# Side-chain replacements in a nanobody against a DUF2584 protein

The target was a DUF2584 domain-containing protein from Fictibacillus.

Target sequence: MNMPFTMHTCILTNGSEKRIEGNTFKLEIEGYHLYVLNNLQTVQKTEKSQPAGKAKVTEITWRENKTQITYELVDLHNVN

Starting nanobody (both chains are numbered sequentially, without an antibody scheme): QVQLVESGGGLVQAGGSLRLSCAASGSDFTIIAMGWYRQAPGKERELVAAILSNGGINYADSVKGRFTISRDNAKNTVYLQMNSLKPEDTAVYYCNFLLLIGSSSARKLRGYWGKGTPVTVSS

A model of the two together, with the target as the first chain:
Amino acid sequence: MNMPFTMHTCILTNGSEKRIEGNTFKLEIEGYHLYVLNNLQTVQKTEKSQPAGKAKVTEITWRENKTQITYELVDLHNVN
Amino acid sequence: QVQLVESGGGLVQAGGSLRLSCAASGSDFTIIAMGWYRQAPGKERELVAAILSNGGINYADSVKGRFTISRDNAKNTVYLQMNSLKPEDTAVYYCNFLLLIGSSSARKLRGYWGKGTPVTVSS
Repeated sequence: MNMPFTMHTCILTNGSEKRIEGNTFKLEIEGYHLYVLNNLQTVQKTEKSQPAGKAKVTEITWRENKTQITYELVDLHNVN
Repeated sequence: QVQLVESGGGLVQAGGSLRLSCAASGSDFTIIAMGWYRQAPGKERELVAAILSNGGINYADSVKGRFTISRDNAKNTVYLQMNSLKPEDTAVYYCNFLLLIGSSSARKLRGYWGKGTPVTVSS
């Protein structure tokens, strides 16, 4: 298993996230990735994008060189 | 069932040292990562240091050169040696373990948090 050397401090979605219900989303990423579970971190589309909000990763599954994460969006600044 | 036991916190004067420890009890898990996080009043919980099973070590910039993370794999224990402590290091410190659980075809990572150990650094 190709263990990653770092933990990600930001969720980069690249537009591939899928809403499951409410503020809960799933995202599938190529390769194996690590996130701190149940800890608040930014979510954004790309590394250079403005943050879309803050979220907590609640679940990580590793399968066939892919990572599936579930995250809950906590702070979304979109009133304007 | 996994249980985390933290120890080593307390009150210390600035410039002093503390050593935190956190041991995971239980069976039937693979440790992927161990780490320390802290939360000061009114602030978000932040990473202090993490050590990954492949040997990767990550420190927050604010603690580099002062804190050292280490592990004892035989005891499923992670340590944080905190030297040259500053009042800004005052927080509740939480250990965190990421464990791999599941079948060989799909493996779920589970995160476990300690209850927290208060550290107060007085001037």

Every structure and outcome here is a computed prediction, and none comes from a binding measurement.

## Design 1

L52H + R107E + K108G was predicted to be deleterious relative to the starting nanobody, the initial reference. No reliable pose emerged. In the reference, binder L52 in CDR2 lay against target F5, T6 and L34. In CDR3, R107 made a backbone-to-backbone hydrogen bond with target W62, and K108 formed a salt bridge with target E59. Lost hydrophobic packing or lost positive charge could have been responsible.

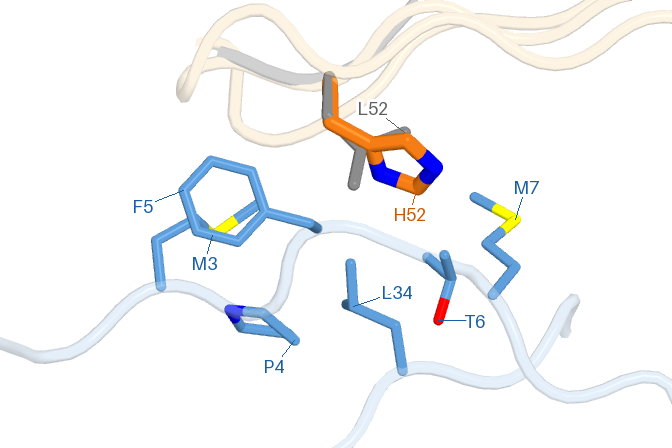
L52H overlaid on the reference pose near target F5, T6 and L34, with the old side chain gray, the new one orange and target residues blue. Dashes in these pictures mark polar contacts in a single prediction; only those that persist from model to model count as bonds in the text.

## Design 2

The prediction for L52W + S53I + A106Y was deleterious, again without a dependable pose. Besides replacing L52, it altered CDR2 residue S53, which had grazed target M3, and CDR3 residue A106, which had rested against target R63. Every side chain grew, so crowding was a plausible cause.

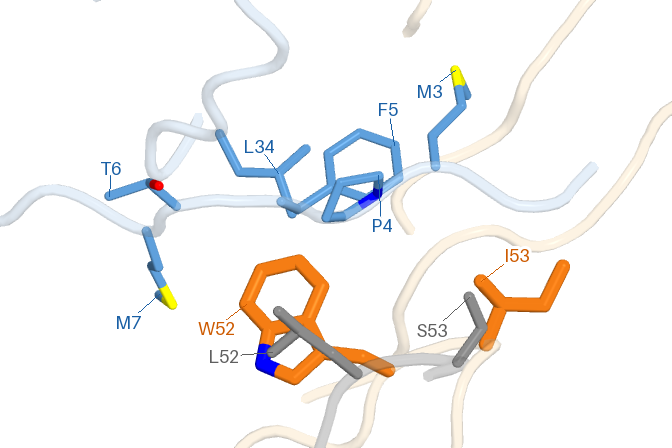
L52W + S53I beside target M3, F5, T6 and L34.

## Design 3

L100M + L109Y + G111A, all in CDR3, was predicted to be deleterious and could not be placed with confidence. Binder L100 had contacted target M1, and G111 had skimmed target L37. Binder L109 had nestled against target I60 and W62 while hydrogen-bonding to I60, backbone to backbone. Tyrosine may have been too large there, but it was not tested alone.

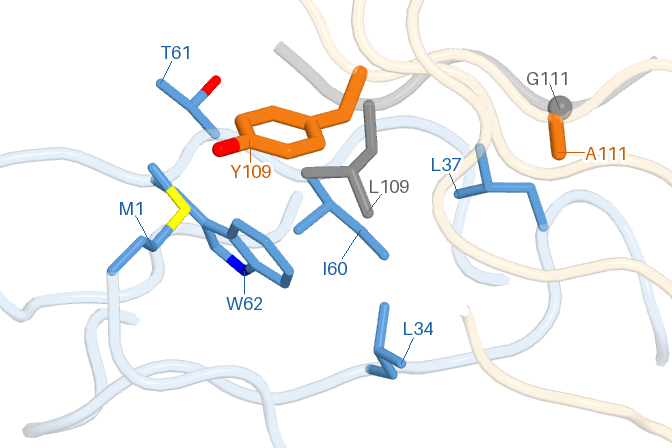
L109Y + G111A overlaid on the reference pose near target L37, I60 and W62.

## Design 4

On its own, K108Y was predicted to be deleterious. The pose became uncertain. Binder K108 had lain along target E59 and paired with its negative charge, which tyrosine cannot do. Either the missing charge or the bulky ring may have unsettled this arrangement.

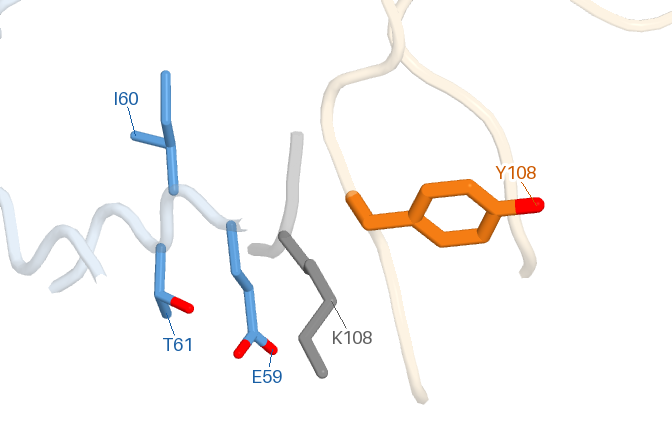
K108Y beside target E59, I60 and T61.

## Design 5

L98Q + L100I + S105D was predicted to be strongly beneficial and became the reference. In CDR3, L98 had made nonpolar contacts with target M7 and L37. Its successor Q98 lay against target V36 and L37 and hydrogen-bonded to the backbone of Y35 and L37. Binder I100 gave up the contact with target M1, and D105 lost serine's faint contacts with target W62, R63 and E64.

Glutamine was the likeliest contributor, because its amide can satisfy exposed backbone groups in a loop and leucine's side chain cannot. The replacements arrived together, however, so none could be credited individually.

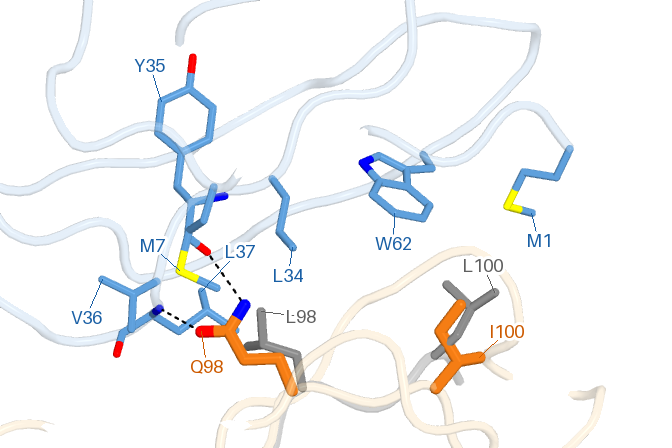
L98Q + L100I near target M1, M7, Y35, V36 and L37.

## Design 6

A strongly deleterious effect was predicted for L52I + N58D + N96D. The pose shifted, and binder I52 only brushed target M7. Neither D58 (CDR2) nor D96 (CDR3) kept the asparagines' light contacts, with target T6 and M7 and with V36, respectively.

CDR3 gained some packing, but binder I32 in CDR1 lost target W62, framework Y37 lost target V36, and framework E44 lost its salt bridge to target K54. Altered branching or the added negative charges may have displaced the nanobody.

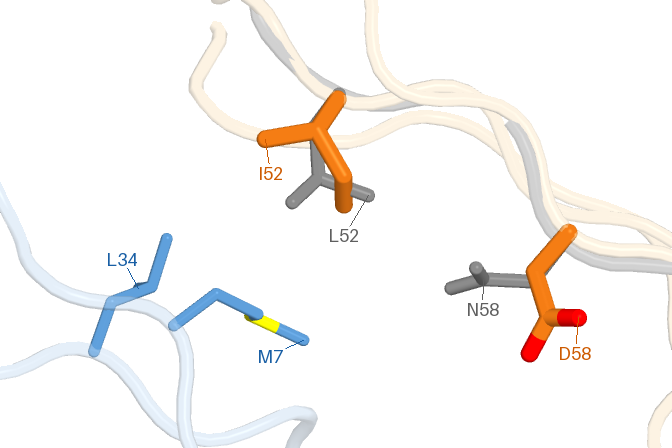
L52I + N58D near target M7 and L34, with the old binder overlaid on the new pose.

## Design 7

R110Y was predicted to be beneficial and was carried forward. Both side chains at this CDR3 position only grazed target L37, so direct contact did not explain the gain. Elsewhere, binder A50 met target M7, N54 hydrogen-bonded to the backbone of target F5, and Q98 reached target L34, which L52 released. Tyrosine may have helped indirectly by changing how the loops sat.

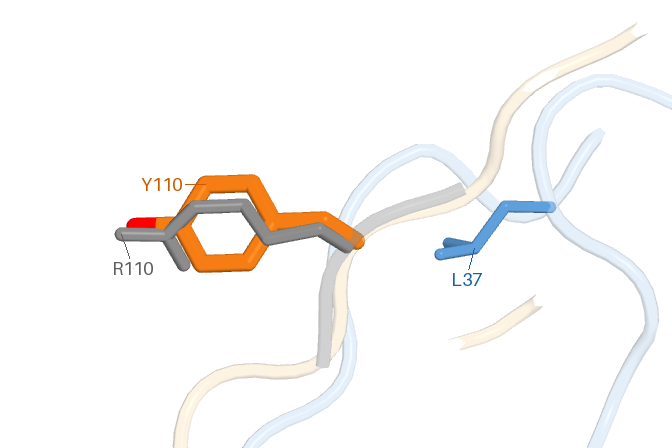
R110Y beside target L37.

## Design 8

Y110H was predicted to be deleterious. Histidine also made only glancing contact with target L37. Binder I100 and L109 gained packing with target W62 and L37, respectively, but N54 lost its bond to target F5, and Q98 lost its packing with target L34 and L37. The smaller, more polar ring apparently did not support the same arrangement.

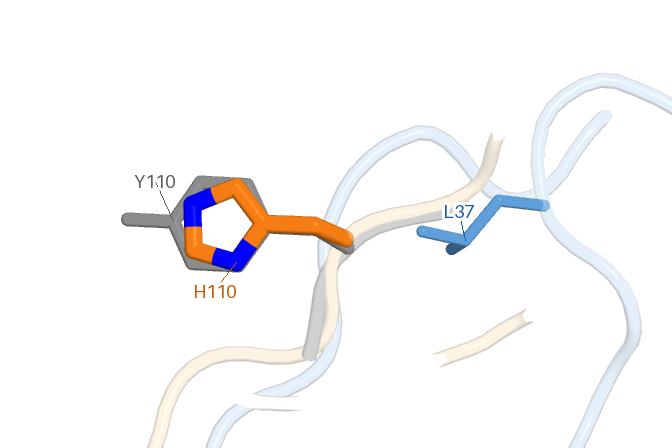
Y110H beside target L37.

## Design 9

For L52Q + N58Q + L109Y, the prediction was strongly deleterious, with no trustworthy pose. Binder L52 had covered target F5 and M7, N58 had brushed M7, and L109 had fitted against target I60 and W62. Disturbing both hydrophobic patches at once may have been too much, though the individual effects were unresolved.

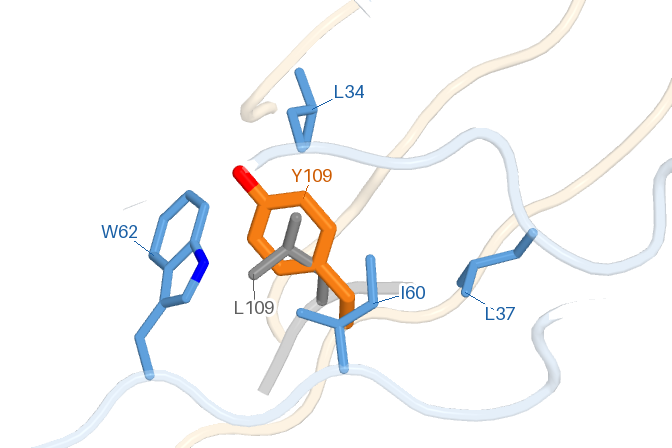
L109Y beside target L34, L37, I60 and W62.

## Design 10

G111A alone was predicted to be deleterious. The added methyl group made firmer contact with target L37, framework R45 gained hydrogen bonds to target N38 and N39, and binder I100 reached target W62. However, binder I32 lost W62, and Q98 lost its packing with target L34 and L37. Glycine probably left room that neighboring residues needed to sit well.

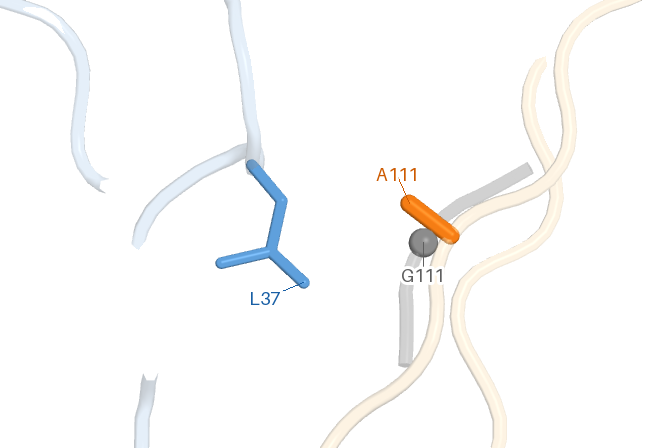
G111A beside target L37.

## Design 11

L109D was predicted to be strongly deleterious. No credible pose remained. Aspartate could in principle keep the backbone bond to target I60, but it offered a short, charged side chain where leucine had met target I60 and W62. Burying that charge among nonpolar groups would probably be costly.

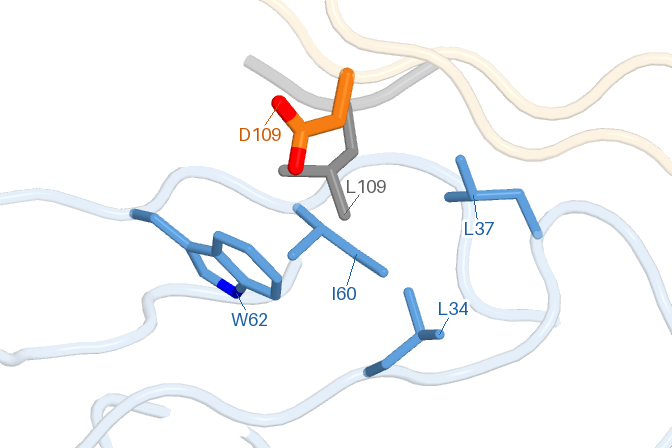
L109D overlaid on the reference pose near target L34, L37, I60 and W62.

## Design 12

Q98E was predicted to be neutral, and the reference kept glutamine. Binder E98 still lay against target V36 and L37 and bonded to the L37 backbone, but lost the Y35 bond and the L34 contact. Glutamate has nearly the same shape and can accept hydrogen bonds, although its charged form cannot donate them. The retained interactions apparently sufficed.

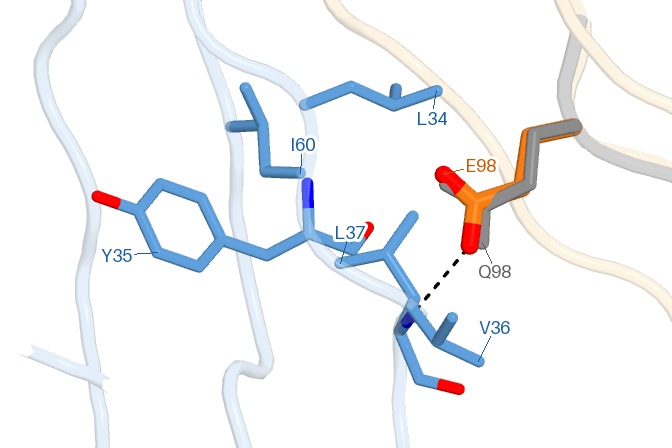
Q98E beside target L34, Y35, V36 and L37.

## Design 13

The combination S53G + R107L + Y110D was predicted to be deleterious. Binder G53 lost faint contacts with target M1 and F5. L107 kept the backbone bond to target W62 but lost arginine's contact with M1, while D110 still skimmed target L37.

Binder I32, L52 and N54 gained contacts with target M3 or T6, but I32 left target F5, and A50 and L52 left target M7. This exchange may have been unfavorable, though no single replacement could be blamed.

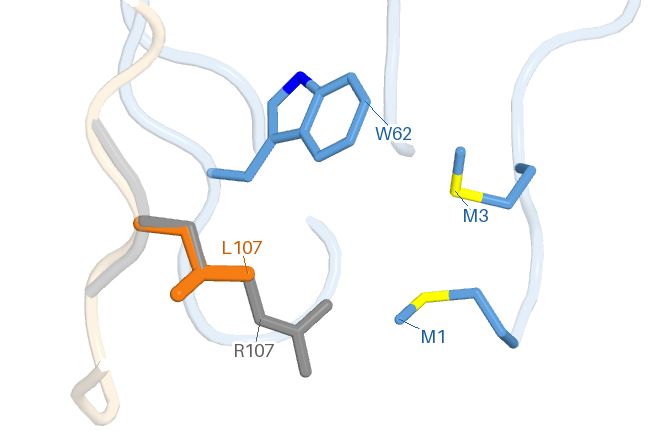
R107L beside target M1, M3 and W62.

## Design 14

A beneficial effect was predicted for L109I, which entered the reference. Isoleucine preserved the backbone bond to target I60 and the packing with I60 and W62. The only other change was that binder Q98 lost target L34, so the contacts did not explain the gain. Isoleucine's preference for extended backbones may have suited pairing with this target strand.

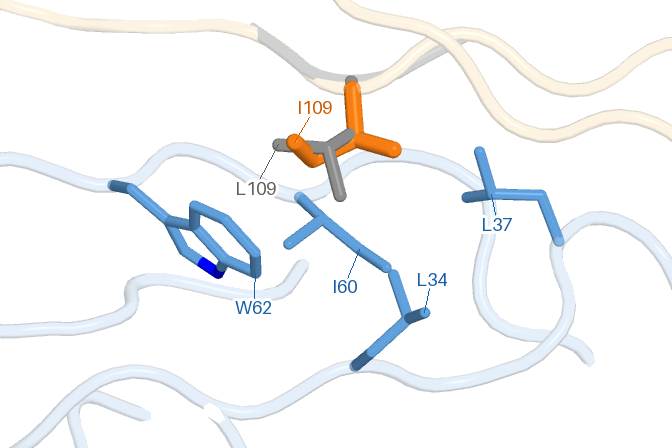
L109I beside target L34, L37, I60 and W62.

## Design 15

N54F + R107F + K108T was predicted to be deleterious. Binder F54 still touched target F5 but could not hydrogen-bond to its backbone. F107 retained both the contact with target M3 and the backbone bond to W62. Binder K108 had already lost its salt bridge in the reference, and T108 likewise stayed marginal, near target I60 and T61.

Binder I32 also lost target F5, and A50 lost target M7. A looser hold on the target's N-terminal segment was a plausible explanation.

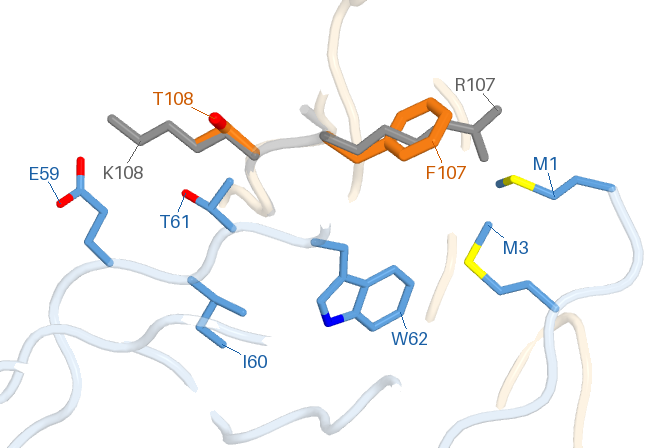
R107F + K108T near target M3, E59, T61 and W62.

## Design 16

The predicted effect of A106P was neutral, so alanine stayed. Binder P106 kept the contact with target R63 and added one with T61. The loop seemed to tolerate proline's constrained backbone, but the extra contact brought no clear advantage.

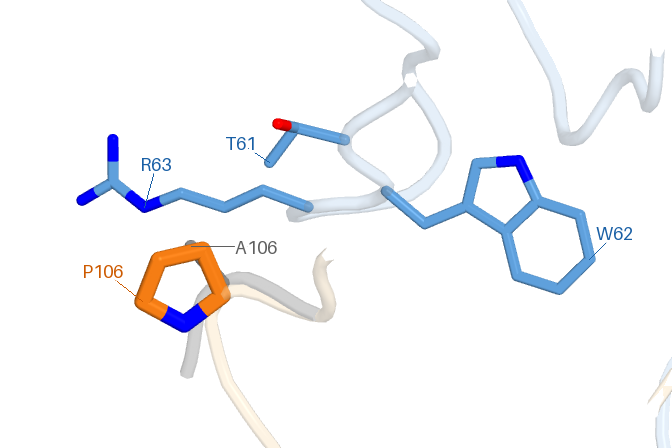
A106P beside target T61, W62 and R63.

## Design 17

Tested singly, L52W was predicted to be deleterious. Tryptophan still contacted target F5 and M7, but binder A50 lost M7, and N54 lost both its packing and its hydrogen bond with F5. The large ring probably kept its CDR2 neighbors from approaching the target.

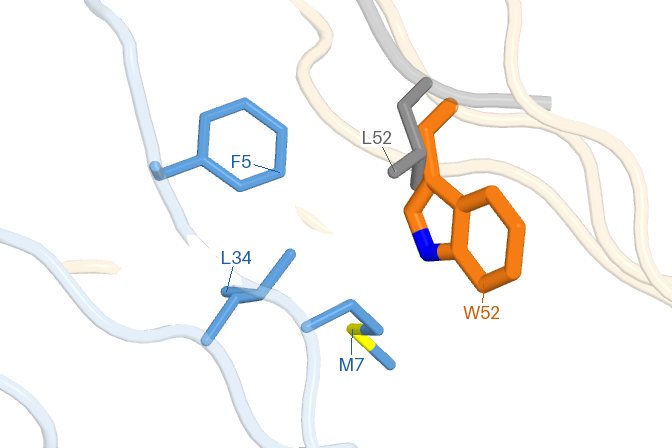
L52W beside target F5, M7 and L34.

## Design 18

D28S was predicted to be neutral and was not retained. Neither side chain at this CDR1 position made a lasting contact with the target, which probably explained why removing the charge mattered little.

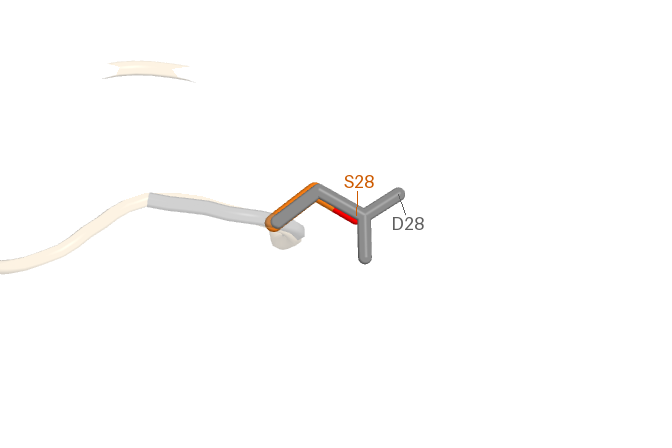
D28S, with no target residue close enough to be drawn.

## Design 19

A50P + L52G + I109L was predicted to be strongly deleterious. In CDR2, P50 only grazed target M7, G52 lost contact with the target, and N54 lost its packing with target F5. Binder L109 kept its interactions with target I60 and W62 but undid the earlier beneficial replacement. Binder K108 regained its salt bridge to target E59, which evidently did not compensate. Stripping away CDR2's hydrophobic contacts was probably the larger cost.

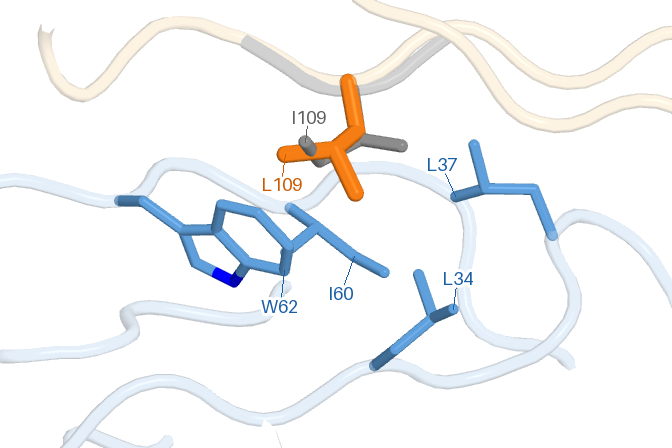
I109L beside target L34, L37, I60 and W62.

## The resulting nanobody

Design 14 was the best overall, carrying L98Q + L100I + S105D + L109I + R110Y. Together these were predicted to be strongly beneficial relative to the start, and the interface was modelled with confidence.

Final sequence: QVQLVESGGGLVQAGGSLRLSCAASGSDFTIIAMGWYRQAPGKERELVAAILSNGGINYADSVKGRFTISRDNAKNTVYLQMNSLKPEDTAVYYCNFQLIIGSSDARKIYGYWGKGTPVTVSS

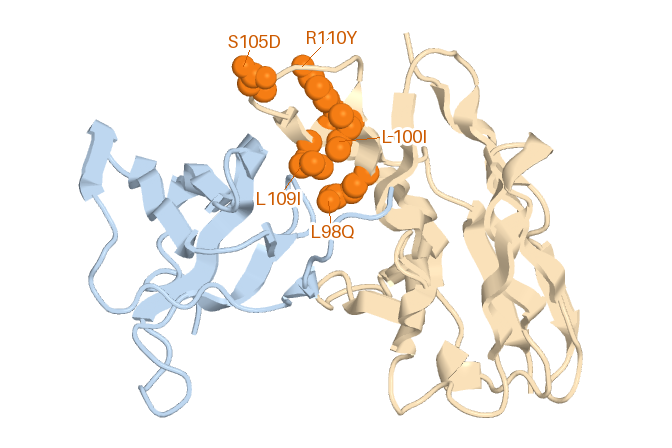
The final complex, with the target pale blue, the binder pale orange and side chains that differ from the start as orange spheres.

## What the target wants from a binder

Along the target's I60–W62 strand, the predictions favored backbone pairing through binder positions 107 and 109, with a branched hydrophobic side chain at 109. Isoleucine did better than leucine, aspartate did much worse, and tyrosine appeared only in deleterious combinations.

At the target's Y35–L37 loop, they favored a polar residue at binder position 98 that could reach the backbone, with glutamine and glutamate about equal. Framework Y37 and W113 lay against target V36, W113 bonded to the target L37 backbone, and framework E44 paired with target K54. Nearby in CDR3, the preferred residues were Y110 and G111, despite little direct contact.

Around target M1, F5 and M7, the favored design used compact nonpolar side chains at binder I32, A50 and L52, with N54 bonding to the F5 backbone. Every design that replaced L52 was predicted to be deleterious, although only tryptophan was tested alone.

Binder position 28 tolerated serine and 106 tolerated proline. Tyrosine at 108 was disfavored, yet the best design did without that position's salt bridge. Overall, the predictions argued against charge at 109, excess bulk at 52, and gaining a local contact at the expense of neighboring ones.